# Redesigning a minibinder against a TIGR00725 family protein

The target was a TIGR00725 family protein from Frankiaceae. Its binding site comprised an alanine-rich helix near the C-terminus, the following loop and part of a neighboring helix.

Target sequence: MSWPAGVDANFARVQIGVVGPGAAEATPARYELARQVGNLLARAGALVICGGLGGVMEGVARGAHEAGGLCVGIVPGHDRGAANRYLSAVVCSGIGEKRNEMVVDSSDALVVIGGNEGTVNEVLLAKKHGVAAFGLDCAPVVTGGRRLDAVVIVDEPAQAVARAVATAHAGVRRKG

The starting design was a 63-residue minibinder that met the target with two helices.

Starting sequence: SIEHWSRKDLKEFKALVALMMEALKEDYEEQKAKGGSEAQLNRIRAAYEQSKARYEELKRLLA

Co-folded model of the target and the binder:
């Protein structure tokens, strides 16, 4: 395959959402996966979007912070004090759980870490809105006895990040 | 700048960039086959060239 020569590298940041269990349900292993994902996303030059609270959301914000990158948290309430300590910016949505739609819709692609009831809802929302989702340590989505092709399961943090960032640059999923 | 990163971190980032290049090649071919716009194909191409330039820099730093 032949690529054209010479391209200006001054592109807008892609926005990658990361979703997963909160503080009550996140395991240490999933927290560490989130931290690795955040670090890699920051190194890749992405802006990280998350729900701003604990668990996976905190892990990813921490990883991005440690790599000198940016992470924006969209919290459900009115109080910035509810947000984890690693965010670059906090948006107080004030709309409760509906803020999960803001996380998904603010994302060019999604990385999903773990699988709980809330994570399934975000994956289904991503599918509905045409946002590609790549899953680490999560089960395939099954509803009504049928497996949905709503999330692409990957084995390693680097694969999830590479796929999400590549899809974001493609721009296809945002038109969905 | 990445020149001050540990050798371990540079190797890990080089592996990530290689994966990004492969994913971008696949996305380009998929969008081309679907009749993607020239603007879209150019965005993918630009992202690939940026990743390739980064990959070559990492090769030099690890040499």
């Amino acid at each position: 395959m032949s690529w054209p020569a010479g391209v200006d590298a001054n592109f807008a940041r892609v926005q990658i959402g990361v979703v997963g269990p909160g503080a009550a349900e996140a395991t240490p292993a999933r927290y560490e996966l989130a931290r690795q994902v955040g670090n890699l996303l920051a190194r890749a030059g992405a802006l990280v979007i998350c729900g701003g609270l604990g668990g996976v959301m905190e892990g990813v914000a921490r990883g991005a912070h440690e790599a000198g990158g940016l992470c924006v948290g969209i919290v459900p309430g009115h109080d910035r004090g509810a947000a984890n300590r690693y965010l670059s910016a906090v948006v107080c949505s004030g709309i409760g759980e509906k803020r999960n739609e803001m996380v998904v819709d603010s994302s060019d692609a999604l990385v999903v870490i773990g699988g709980n009831e809330g994570t399934v809802n975000e994956v289904l929302l991503a599918k509905k809105h045409g946002v590609a989702a790549f899953g680490l340590d999560c089960a395939p989505v099954v509803t009504g006895g049928r497996r949905l092709d709503a999330v692409v399961i990957v084995d390693e943090p680097a694969q999830a990040v590479a796929r999400a960032v590549a899809t974001a640059h493609a721009g296809v999923r945002r038109k969905g | 700048s990445i020149e001050h990163w540990s050798r371990k971190d540079l190797k890990e980032f080089k592996a990530l960039v290689a994966l990004m290049m492969e994913a971008l090649k696949e996305d380009y071919e998929e969008q081309k086959a679907k009749g993607g716009s020239e603007a879209q194909l150019n965005r993918i191409r630009a992202a690939y060239e940026q990743s390739k330039a980064r990959y070559e820099e990492l090769k030099r730093l690890l040499a």

All structures and binding changes described here were computed from a model, and none was measured.

On the binder's first helix, Leu16, Leu19, Met20 and Leu24 covered the target from Ala158 to Ala166, while binder Trp5, Asp9 and Phe13 gathered around target Arg43. On the second helix, Gln40, Ile44 and Ala47 met the target at His169 and Ala170. The binder had its own Arg43, also on the second helix.

Every mutation was made in the binder. Each variant was built from, and compared with, the best design so far, called the incumbent.

## 1. Gln40→Tyr and Arg43→Glu

Against the starting design, Gln40→Tyr with Arg43→Glu was predicted to bind far more weakly. Binder Gln40 had hydrogen-bonded to the backbone of target Ala170, and binder Arg43 had grazed target residues 169–171. The variant could not be placed reliably. Glutamate may suit the exposed carbonyls at a helix end poorly, but neither mutation was tested alone.

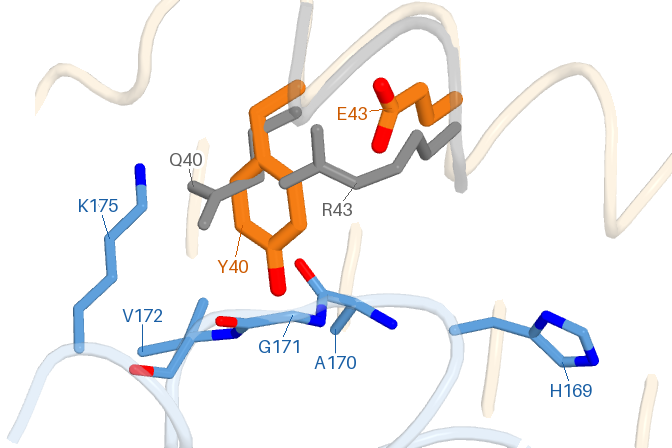
Arg43→Glu and Gln40→Tyr overlaid on the earlier pose, with old side chains gray, new ones orange, and target residues, including His169, Ala170 and Gly171, blue. Here and below, any dashes link polar atoms that lie close in one sampled model; some don't hold up in repeat predictions, and the text doesn't count them.

## 2. Gln40→Arg

When Gln40→Arg was applied, binding was expected to weaken. The arginine only brushed target Ala170, losing the backbone hydrogen bond, and binder Gln31 came away from target Val172. Arginine can donate hydrogen bonds too, so glutamine's advantage probably lay in its length and geometry.

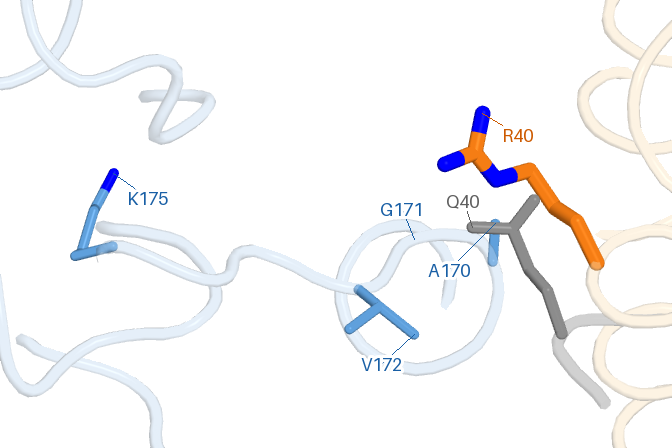
Gln40→Arg beside target Ala170, Gly171, Val172 and Lys175.

## 3. Leu24→Tyr

In the model, Leu24→Tyr left the binder far worse at binding. Leucine had rested on target Ala166; tyrosine kept that contact and also reached target His169. The contacts alone did not explain the loss, although a rigid ring with a polar tip may fit poorly where leucine sat.

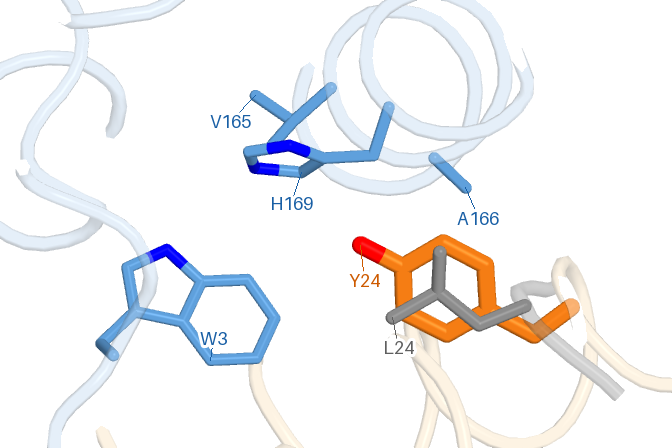
Leu24→Tyr with target Trp3, Val165, Ala166 and His169.

## 4. Phe13→His and Tyr48→Met

Compared with the incumbent, Phe13→His with Tyr48→Met gave stronger predicted binding. Histidine lay against target Arg43, as phenylalanine had. On the second helix, Tyr48 had touched target Trp3, whereas methionine found no lasting partner. These contacts offered no clear reason for the gain, and neither mutation could be credited separately. Both were carried forward.

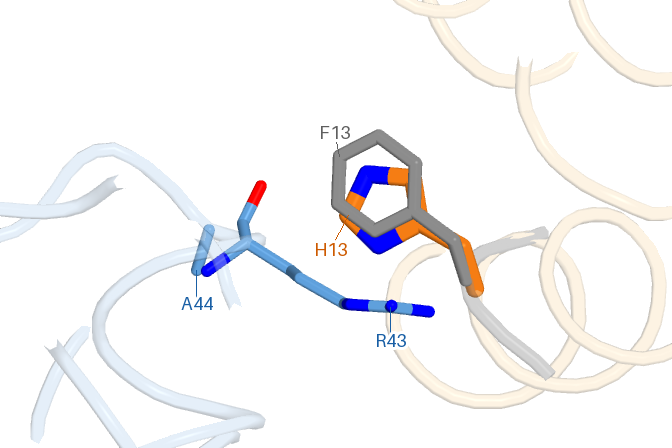
Phe13→His beside target Arg43 and Ala44.

## 5. His13→Phe and Gln40→Ala

With His13→Phe and Gln40→Ala applied, modelled binding weakened. Alanine could not make glutamine's hydrogen bond to target Ala170, and the restored phenylalanine only skimmed target Arg43 and Ala44. The binder shifted, its Glu26 gaining a salt bridge to target Arg163 and its Asp27 a hydrogen bond to target Thr167. These new polar links apparently did not make up for what was lost.

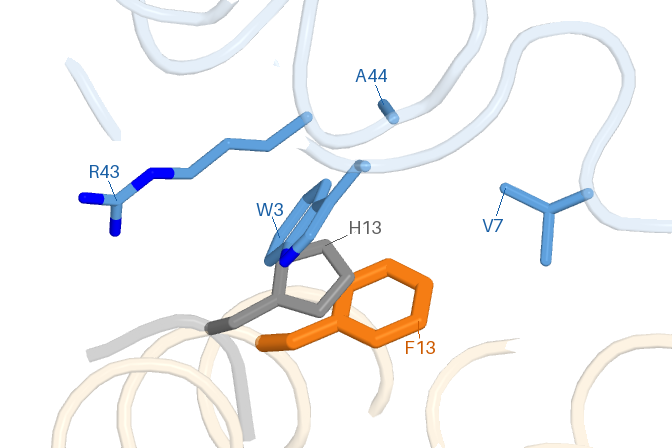
His13→Phe with target Trp3, Val7, Arg43 and Ala44.

## 6. Asp9→Glu

In the model, Asp9→Glu left binding about the same. Either acid formed a salt bridge with target Arg43, whose flexible side chain could presumably accommodate the extra methylene. Added contacts from binder Asp27 to target Thr167 and from binder Ile44 to target Val172 brought no evident benefit. Asp9 was retained.

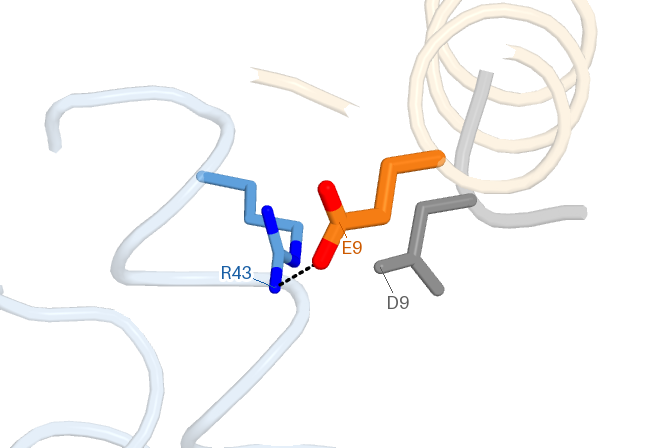
Asp9→Glu beside target Arg43.

## 7. Leu24→Met and Arg43→Tyr

Relative to the incumbent, Leu24→Met with Arg43→Tyr was predicted to bind much more weakly. Methionine touched target Ala166 and His169, while tyrosine replaced arginine's glancing contacts with packing against target Val7, His169 and Val172. The broader contact did not account for the result. Losing leucine's branched shape or arginine's hydrogen-bond donors could each have contributed.

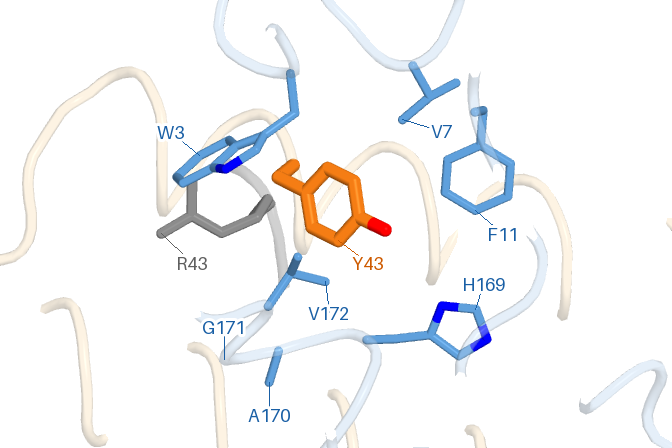
Binder Arg43→Tyr among target residues including Val7, His169 and Val172.

## 8. Leu16→Tyr and Leu24→Met

When Leu16→Tyr and Leu24→Met were combined, computed binding weakened sharply. Binder Leu16 had occupied a nonpolar patch of target Leu40, Ala158, Val161 and Ala162, and binder Leu24 had covered target Ala166. No dependable bound arrangement emerged for the variant. Burying a tyrosine hydroxyl without a partner could be costly, but the methionine might equally have been responsible.

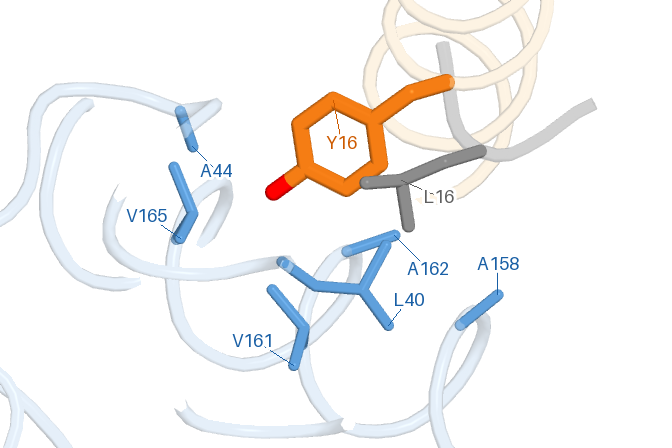
Leu16→Tyr with target residues including Leu40, Ala158, Val161 and Ala162.

## 9. Leu24→Ala and Arg43→Thr

Leu24→Ala with Arg43→Thr appeared, in the model, to make a far poorer binder. Its position on the target was uncertain, so the new contacts were unknown. Both side chains became shorter, plausibly uncovering target Ala166 and putting the end of the target helix out of reach.

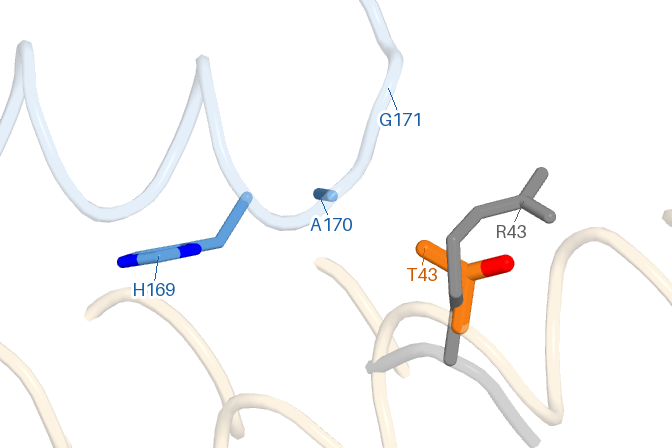
Binder Arg43→Thr with target His169, Ala170 and Gly171.

## 10. His13→Phe and Asp27→Thr

Against the incumbent, His13→Phe with Asp27→Thr was predicted to bind more strongly. Local contacts changed little: binder residue 13 still lay on target Arg43, and residue 27, further along the first helix, still grazed target Ala166, Thr167 and Ala170. Elsewhere, binder Arg43 gained a hydrogen bond to the backbone of target His169 and binder Met20 reached target Ala44, while binder Leu16 lost target Val161 and Ala162.

Uncharged threonine may suit an alanine-rich surface better than aspartate, although its effect was not isolated. Both mutations were kept, so the incumbent now differed from the start by Thr27 and Met48.

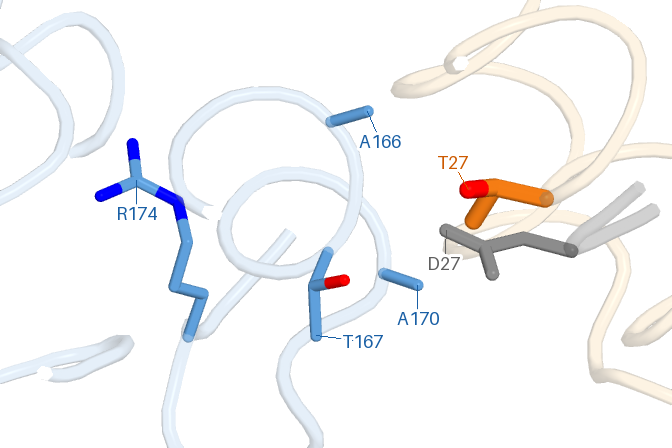
Asp27→Thr with target Ala166, Thr167, Ala170 and Arg174.

## 11. Ala23→Val

When Ala23→Val was introduced, binding was expected to weaken greatly. This first-helix alanine had touched target Arg163, and valine added target Ala162 and Ala166. Binder Leu19 and Met20 also gained contacts. A likely explanation is that the helices approached too closely here for a β-branched side chain, so the additional contact reflected crowding.

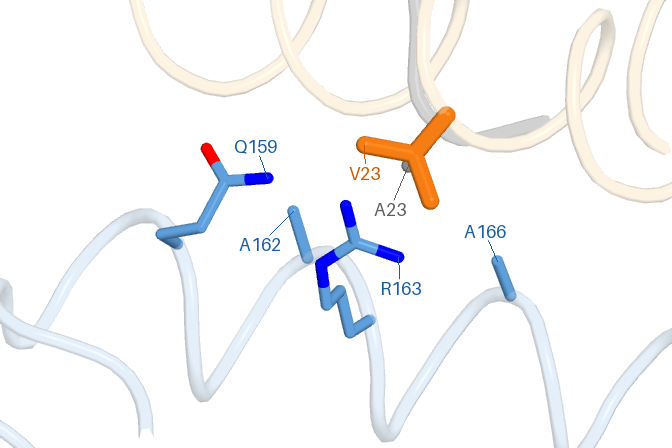
Ala23→Val with target Gln159, Ala162, Arg163 and Ala166.

## 12. Trp5→Asp and Ala39→Leu

In the model, Trp5→Asp with Ala39→Leu left the binder worse at binding. Trp5, in a binder loop, had leaned on target Arg43, and aspartate made no stable contact despite its complementary charge. On the second helix, Ala39 had brushed target Gly176, but leucine found no steady partner. Binder Arg43 also lost its hydrogen bond to target His169. Any of these losses may have mattered.

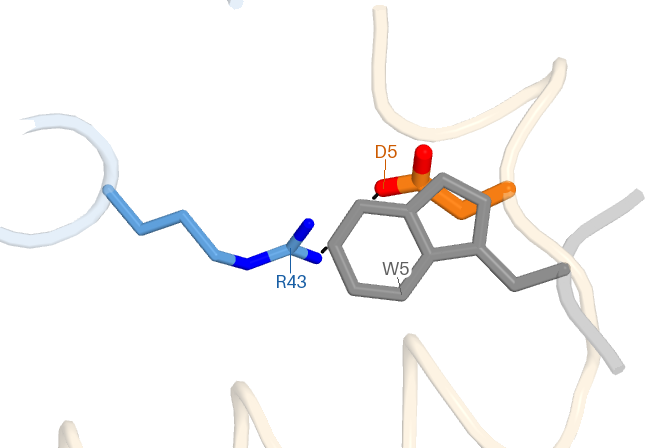
Trp5→Asp with target Arg43.

## 13. Ile44→His

Compared with the incumbent, Ile44→His gave far weaker predicted binding. Isoleucine had packed against target His169 and Ala170; histidine retained only the latter. Binder Gln40 and Arg43 also lost their backbone hydrogen bonds to target Ala170 and His169, respectively. This suggested that isoleucine's packing helped position its polar neighbors.

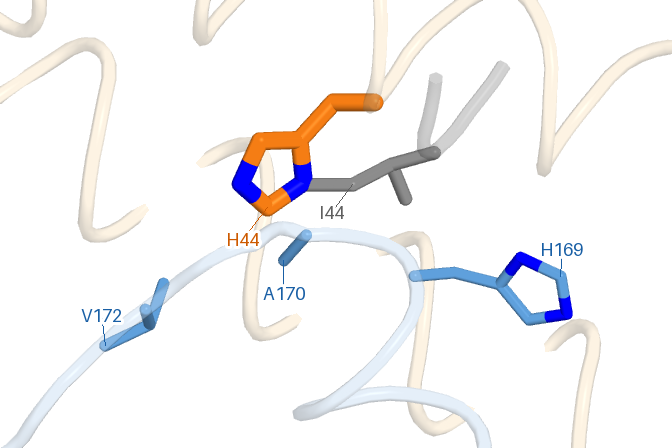
Ile44→His beside target His169, Ala170 and Val172.

## 14. Arg43→Lys and Ile44→Leu

With Arg43→Lys and Ile44→Leu applied, modelled binding weakened. Binder Arg43 had hydrogen-bonded to the backbone of target His169 and Gly171, despite the nearby positive charge of target Arg174. Lysine merely grazed His169 and Gly171, while leucine kept isoleucine's partners. Preserving charge was therefore insufficient, perhaps because arginine's forked guanidinium can bridge two carbonyls, although leucine's different shape may also have counted.

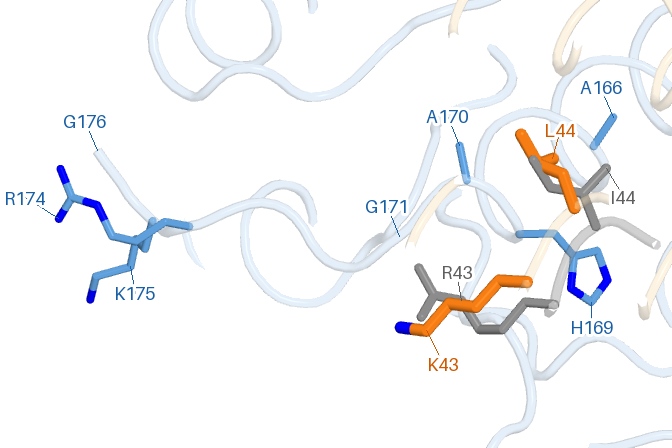
Arg43→Lys and Ile44→Leu with target residues including His169, Ala170, Gly171 and Arg174.

## 15. Gln40→Gly and Arg43→Met

Gln40→Gly with Arg43→Met appeared to leave the modelled binder much worse at engaging the target. No trustworthy placement was found. Neither replacement has a side-chain hydrogen-bond donor, so the links to the backbone of target residues 169–171 were presumably lost. Glycine may also have loosened the binder's helix.

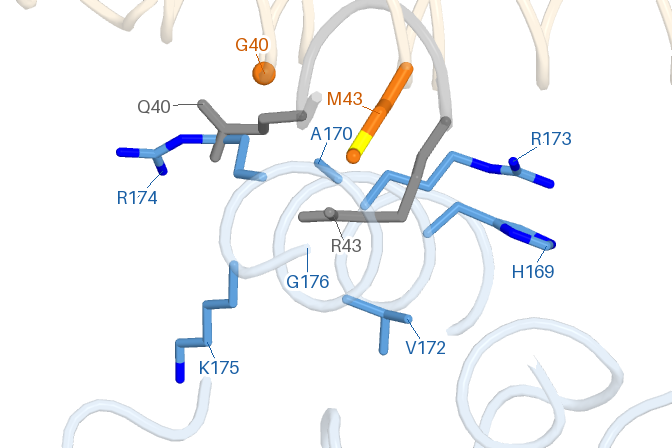
Arg43→Met and Gln40→Gly with target residues including His169, Ala170 and Arg174.

## 16. Arg43→Lys and Ala47→Leu

Relative to the incumbent, Arg43→Lys with Ala47→Leu was predicted to bind more weakly. Lysine kept the hydrogen bond to target His169 but not that to Gly171, and leucine extended alanine's contact from target His169 to Ala170. The binder moved, rearranging the packing of its Leu16 and Met20 and breaking the bond from its Gln40 to target Ala170. The larger residue 47 may have displaced the helix, though the two effects could not be separated.

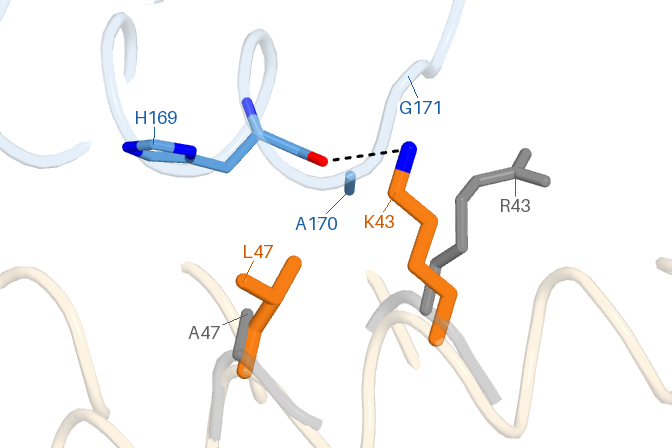
Arg43→Lys and Ala47→Leu near target His169, Ala170 and Gly171, with the old binder overlaid on the new pose.

## 17. Leu16→Phe

When Leu16→Phe was applied, binding was expected to strengthen. In the incumbent, leucine touched target Leu40 and Ala158; phenylalanine also reached target Ala44, Val161 and Ala162. Binder Met20 moved from target Ala44 to Val165, and binder Arg43 gained a hydrogen bond to the backbone of target Ala170, although binder Asp9 lost its salt bridge.

The ring probably filled the nonpolar patch more completely. The tyrosine of variant 8 had offered a similar ring, but carried a hydroxyl and was accompanied by Leu24→Met. Phe16 was kept.

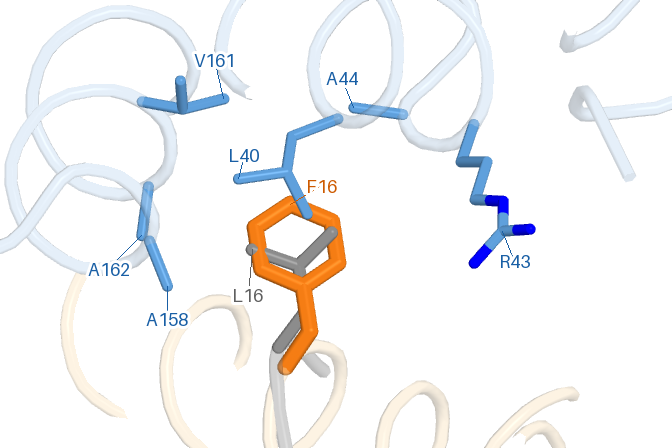
Leu16→Phe with target Leu40, Arg43, Ala44, Ala158, Val161 and Ala162.

## The final design and the target's preferences

Variant 17 was the best design overall. It differed from the start by Leu16→Phe, Asp27→Thr and Tyr48→Met, and was predicted to bind far more strongly, with a confidently modelled interface.

Final sequence: SIEHWSRKDLKEFKAFVALMMEALKETYEEQKAKGGSEAQLNRIRAAMEQSKARYEELKRLLA

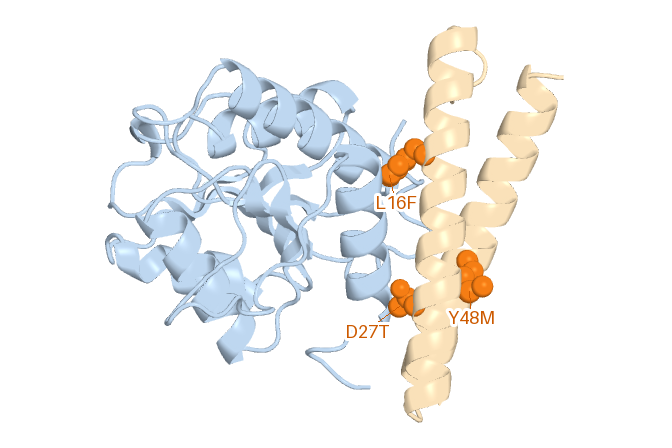
The whole final complex, with the target pale blue, the binder pale orange and side chains that differ from the start as orange spheres.

On the binder's first helix, the predictions favored a closely fitted, mostly nonpolar face. Phe16 filled the patch around target Leu40, while binder Leu19, Met20 and Leu24 followed the alanine-rich helix. Position 23 did better with small alanine, and threonine at 27 had support only as part of a pair.

On the second helix, they favored Gln40 and Arg43 as hydrogen-bond donors to the target backbone at His169 and Ala170, supported by nonpolar Ile44 and small Ala47. Every variant that replaced one of these fared worse in the model, although many carried a second mutation. The salt bridge to target Arg43 appeared dispensable.

The predictions argued against valine at binder position 23, tyrosine at 24, histidine at 44 and removal of the donors at 40 and 43. Extra bulk was favored at position 16, where the target seemed to have room, but added contact elsewhere was no guarantee of stronger predicted binding.